User: The target is an L,D-transpeptidase family protein from Streptomyces.

Target sequence: MVVYGDHRDSPDSTLVLYQKRGTLWQQSGSWPSHNGKQGWTTNHREGDERSPVGVFTLSDAGGFLEDPGTRFPYTQDDETFISPYYWDEAHWHDFDYVIAIDYNRLRGTRPDDPTRPLGQSKGGGIWLHVDHEDGTLGCVSVPESAMEYLLRTLDPKDKPVIVMGDRAHLRL

Starting minibinder: DIEEFLRQFRGMFRRMGSTHKRKIKEFMKEFAKKYGYGDFSEIDVDDFDLEKLEELLRQIMSDPEMREKLIKALKEYFRKNPPF

Folding the sequences together gives this model.
Amino acid sequence: MVVYGDHRDSPDSTLVLYQKRGTLWQQSGSWPSHNGKQGWTTNHREGDERSPVGVFTLSDAGGFLEDPGTRFPYTQDDETFISPYYWDEAHWHDFDYVIAIDYNRLRGTRPDDPTRPLGQSKGGGIWLHVDHEDGTLGCVSVPESAMEYLLRTLDPKDKPVIVMGDRAHLRL
Amino acid sequence: DIEEFLRQFRGMFRRMGSTHKRKIKEFMKEFAKKYGYGDFSEIDVDDFDLEKLEELLRQIMSDPEMREKLIKALKEYFRKNPPF
């Protein structure tokens, strides 16, 4: 899949799912998305409010809600993935479903695993999650129906990747 | 319900990056200082772990007036400091 950030400093993007059918890549879904509220960076740091530019594997999923029928290893945890009631109502469903983006994390661990192979200063906890209609702190957010579709459709055996960045870094 | 509040806070806190954990700890220390929870306001932020945070929150939430003040303060905090 590819996340097309509108501009380097934009929180607005589009996520497009491509699936290989024979020798051809075909678009099988497209959704509006949000990224870090400050935009994109090739040198992500904790607290910069930017999404990391790059190509990352997707290996592990989880969420507040029960497994929607995914082939990913799925961690259901109604404490870890809770959105507290004193958050803005737009955030209450953020973590109904989560797919970890393999930036500065150990693959094969639950999405919330705190290990940072490149160090804590390089940030981490970069997820695909449910949209709250605004820019994120570095995650990529999509509609809840998109998260359900991605979780039901992707297969870890196909080694799915996310290519993400602003259109200039993606040379588009 | 105090136990549900603590469960939600704990889940949120564990997900936070270290910068955001420090910010929420400093916020709670300022709240503790303002409303007479001095035992907690004087704890070094680096020693103010989740166990100590939960102890403070339980004391606050057991008083209905202080509970209301805390919830209002948390809503304002997260309006100014969006969580994700």

Reply: All structures and binding effects here are computed predictions, not measurements.

User: The first step is F5M+R7V+F84I. Binder Phe5 rests on the target's Tyr85 and Tyr86, Arg7 pairs with its Asp78, and Phe84 lies against its Trp87, Phe95 and Cys139. What happens?

Reply: The design is predicted to bind more weakly, so the start remains the working design. Met5 keeps both tyrosines, but Val7 gives up Asp78, and Ile84 trades Trp87 and Cys139 for His129. Two salt bridges to target Glu79 also disappear. No single substitution can be blamed.

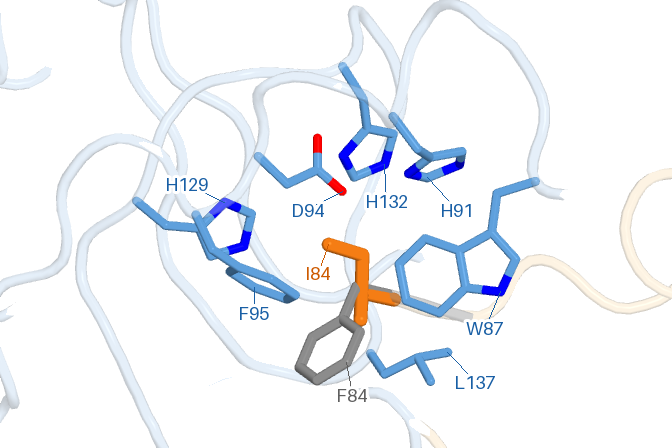
F84I near target Trp87, Phe95 and His129, with the old side chain gray, the new one orange and target residues blue. Dashes in these pictures mark polar contacts in a single prediction; only those that persist from model to model count as bonds in the text.

User: What about R10I? Arg10, in the binder's first helix, forms a salt bridge with target Glu79.

Reply: It is predicted to be harmful and is dropped. Ile10 makes no lasting contact, and binder Arg14 also loses its bridge to Glu79, though Arg7 gains one. This acidic patch probably favors a long, positive side chain.

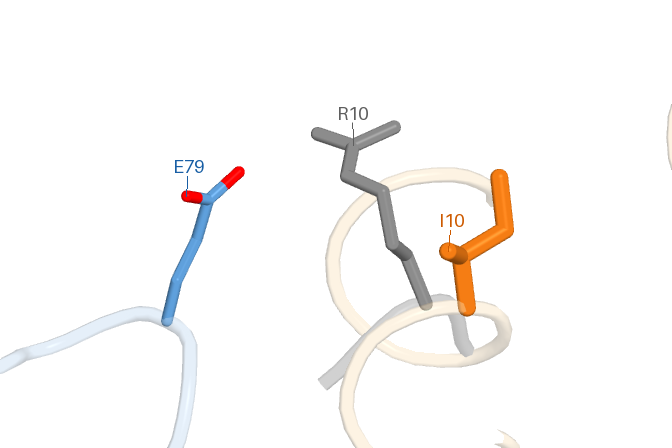
R10I beside target Glu79.

User: And F5G+F9Y+F78L? Binder Phe5 covers the target's Tyr85 and Tyr86, Phe9 grazes Tyr86, and Phe78 sits against Tyr86 and Trp87.

Reply: By the model, this variant is far less likely to bind, and it is discarded. It cannot be placed reliably, so its contacts are unknown. Removing two rings may strip the cover from the target's aromatic patch, and glycine may loosen the helix, but these effects cannot be separated.

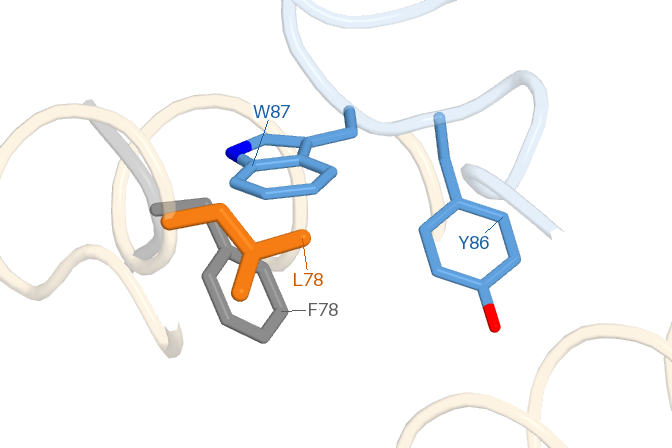
F78L with target Tyr86 and Trp87.

User: How does M12R fare? Binder Met12 nestles among target Pro84, Tyr86 and Trp87.

Reply: It is predicted to be severely damaging and is rejected. Again, no dependable binding arrangement emerges. The likely cause is a charge forced between nonpolar rings, where flexible, uncharged methionine fits well.

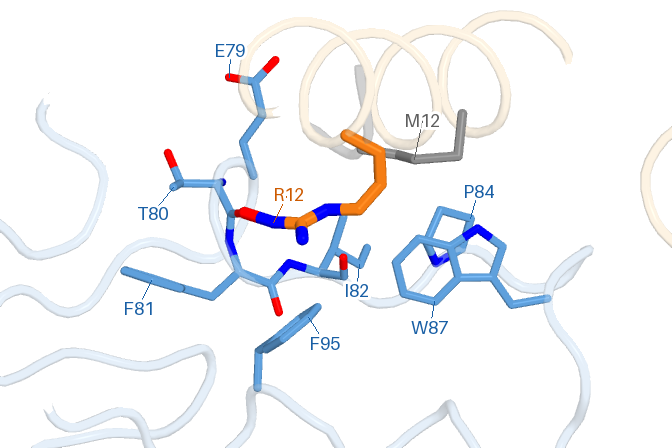
M12R near target Pro84, Trp87 and Phe95.

User: Next is S18P. Ser18, in the binder's second helix, hydrogen-bonds to target Glu46 through both backbone and side chain.

Reply: The variant is predicted to bind more tightly and becomes the working design. Pro18 lies against Glu46 without either hydrogen bond. Its ring may steady the local backbone, though the contacts alone don't explain the gain.

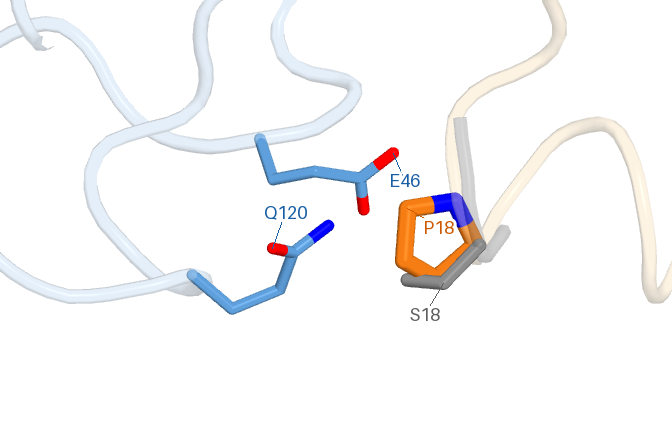
S18P with target Glu46 and Gln120.

User: What of F9Y+M12V+F78T? Binder Phe9 brushes target Tyr86, while Met12 and Phe78 both press on Tyr86 and Trp87.

Reply: Predicted binding is much weaker, so the working design stands. Tyr9 and Thr78 add hydrogen bonds, to target Tyr86 and to Asp88 and His91 respectively. However, Val12 and Thr78 no longer reach Tyr86, and two salt bridges to Glu79 vanish. The polar gains apparently cannot offset these losses.

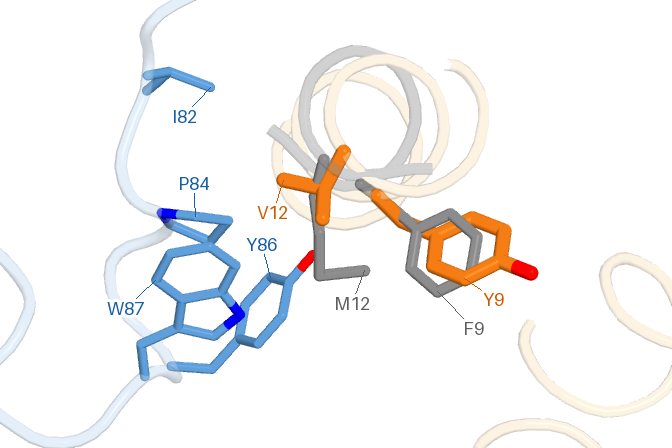
M12V and F9Y near target Pro84, Tyr86 and Trp87.

User: Consider R7E+R15Y+P83V. Binder Arg7 pairs with target Asp78. Arg15 hydrogen-bonds to the target backbone at Thr80 and Ile82 and leans on Phe95 and Trp127. Binder Pro83 touches target Trp87 and His91.

Reply: The combination is predicted to be very harmful and is not kept. Glu7 puts a negative charge near target Glu79, whose bridges to binder Arg10 and Arg14 break. Tyr15 loses Thr80 and Trp127 while gaining Trp87, and Val83 loses His91. Repulsion is a plausible contributor, but it is not isolated.

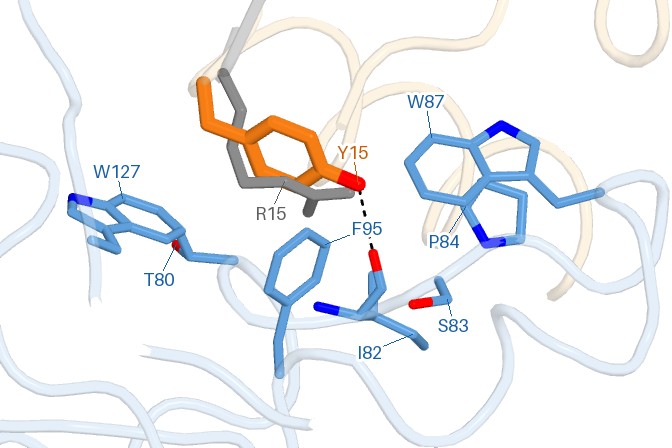
R15Y among target Ile82, Trp87, Phe95 and Trp127.

User: What does F9M do? Binder Phe9 only skims target Tyr86.

Reply: It makes binding less likely, by the model, so Phe9 stays. Met9 skims Tyr86 too, leaving the result unexplained by contacts. The phenyl ring might help support the binder's own fold.

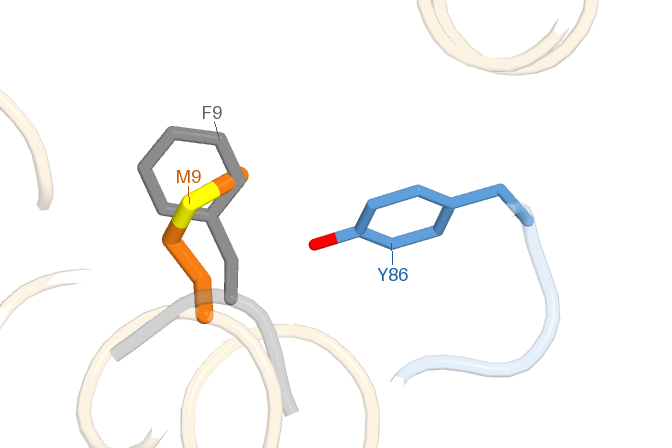
F9M beside target Tyr86.

User: And E4N+F5M+L74M? Binder Glu4 grazes target Ile82, Phe5 rests on Tyr85 and Tyr86, and Leu74 meets Tyr86.

Reply: Weaker binding is predicted, and the set is dropped. Asn4 has no lasting contact, while both methionines retain their tyrosine partners. The contacts offer little explanation, although flexible methionines may fit the rings less snugly than the originals.

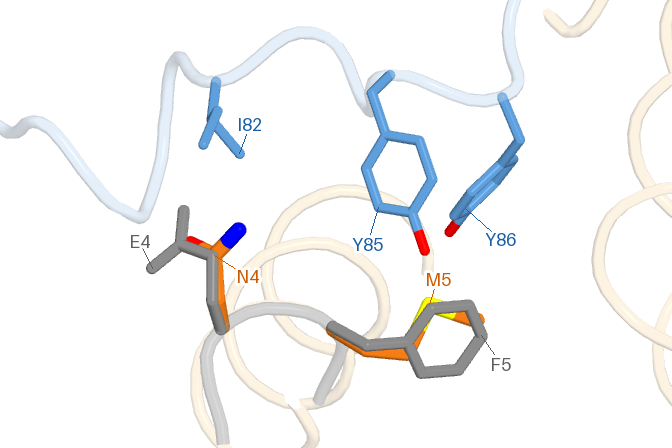
F5M and E4N with target Ile82, Tyr85 and Tyr86.

User: How about R7I? Binder Arg7 holds target Asp78 by a salt bridge and a hydrogen bond to its backbone, and also touches Glu79.

Reply: This is predicted to be damaging, so arginine remains. Ile7 still touches Glu79 but loses Asp78, and the bridges from binder Arg10 and Arg14 go as well. The earlier Val7 and Glu7 variants lost those bridges too, suggesting that Arg7 anchors the whole charged cluster.

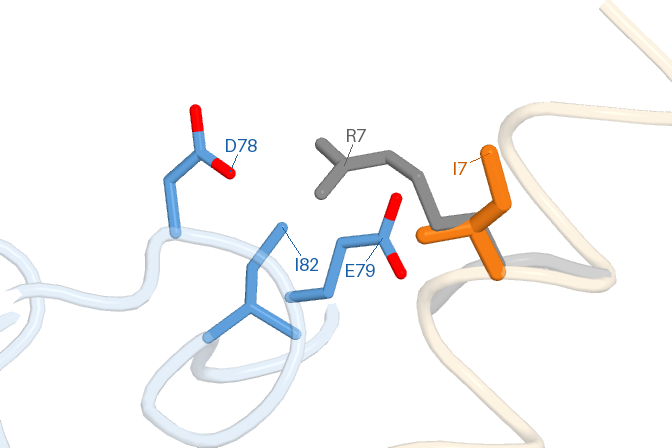
R7I near target Asp78, Glu79 and Ile82.

User: Then R15I? Binder Arg15 bonds to the backbone of target Thr80 and Ile82 and lies against Phe95 and Trp127.

Reply: It is predicted to be advantageous and joins S18P in the working design. Ile15 gives up the hydrogen bonds but keeps Phe95 and Trp127. A compact nonpolar side chain probably suits these rings without the cost of burying a charge. The bulkier tyrosine appeared only alongside other substitutions, so its own effect is unknown.

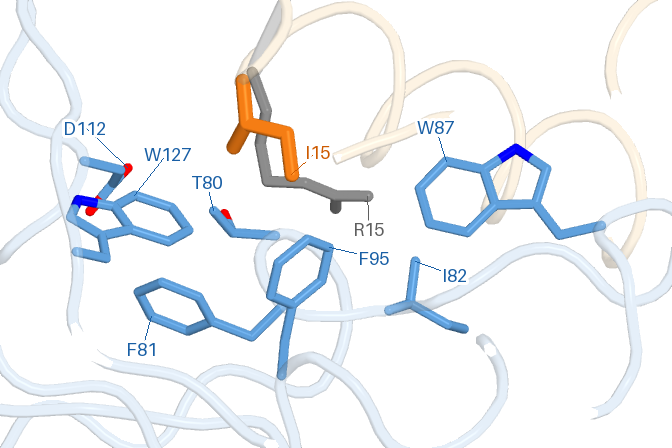
R15I with target Thr80, Ile82, Phe95 and Trp127.

User: What comes of H20E+F48L+S62K? Binder His20 rests on target Leu137, while Phe48, in a loop, and Ser62, in the fourth helix, make no regular target contact.

Reply: The design is more likely to bind, by the model, and all three are carried forward. Glu20 keeps Leu137 but sits near the like charge of target Glu49. Leu48 and Lys62 stay off the interface. These contacts don't account for the improvement or show which substitution provides it.

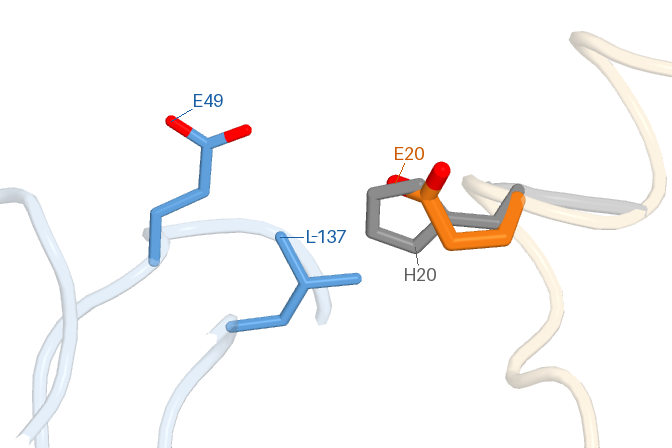
H20E near target Glu49 and Leu137.

User: And M66Q? Met66, in the binder's fifth helix, has no stable contact with the target.

Reply: It is predicted to be harmless but brings no clear gain, so Met66 stays. Gln66 doesn't engage the target either, which probably explains the indifference.

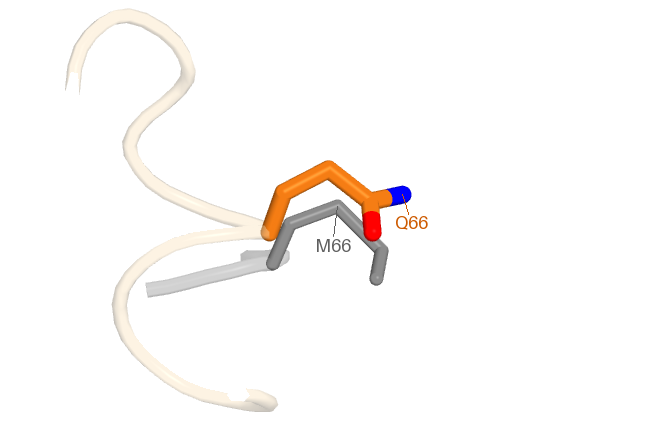
M66Q, with no target residue close enough to draw.

User: What about R14K? Binder Arg14 forms a salt bridge with target Glu79.

Reply: It is predicted to be tolerated, with binding about unchanged, and the working design retains arginine. Lys14 makes the same bridge, so positive charge seems to matter more here than the exact side chain.

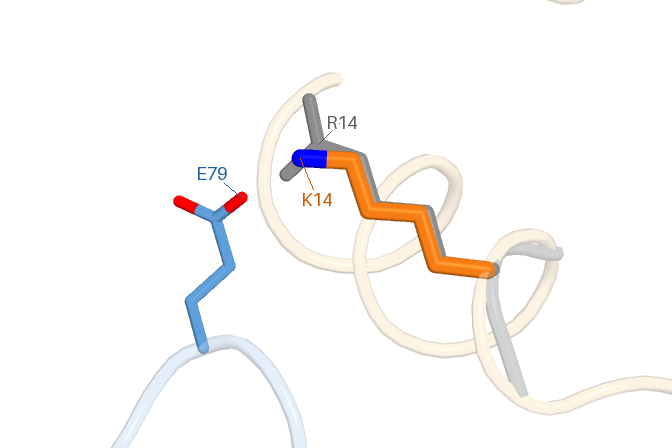
R14K beside target Glu79.

User: How does E20A+P83A+F84L fare? Binder Glu20 touches target Leu137. In the binder's tail, Pro83 meets target Trp87 and His91, and Phe84 meets Trp87 and Phe95 while its backbone bonds to His132.

Reply: It is predicted to bind far more weakly and is set aside. Ala20 hardly reaches Leu137, Ala83 loses His91, and Leu84 leaves Trp87 and His132 for Trp127, Leu137 and Cys139. Binder Arg7 and Arg10 lose salt bridges too. The rearranged tail may disturb the wider interface, though no substitution is isolated.

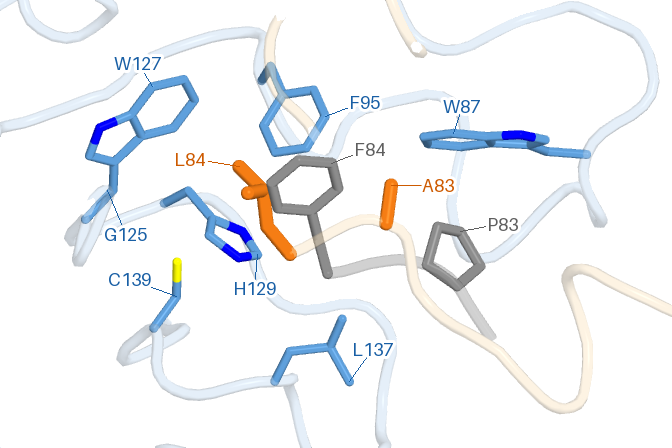
F84L and P83A near target Trp87, Phe95, Trp127 and Cys139.

User: Which design is best overall, and what does this target want?

Reply: The best carries R15I+S18P+H20E+F48L+S62K. It is predicted to bind much more tightly than the start, with a confidently modelled interface.

Final sequence: DIEEFLRQFRGMFRIMGPTEKRKIKEFMKEFAKKYGYGDFSEIDVDDLDLEKLEELLRQIMKDPEMREKLIKALKEYFRKNPPF

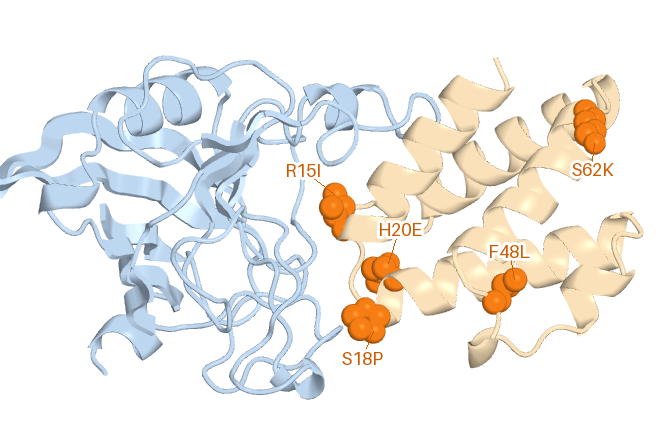
The final complex, with the target pale blue, the binder pale orange and side chains that differ from the start as orange spheres.

The predictions favor broad nonpolar cover for the target's Tyr85, Tyr86 and Trp87, supplied by binder Phe5, Met12, Ile71, Leu74 and Phe78. The binder's Pro83 and Phe84 extend that cover to target His91 and Phe95. Against target Phe95 and Trp127, isoleucine is preferred to arginine at binder position 15, and beside target Glu46, proline is preferred to serine at position 18.

The target's acidic Asp78 and Glu79 call for positive side chains: arginine at binder positions 7 and 10, and arginine or lysine at 14.

The predictions argue against a charge at binder position 12, removing the charge at 7 or 10, and replacing Phe9 with methionine. Smaller side chains at 5, 78, 83 and 84 also look risky, although that evidence comes only from combined substitutions.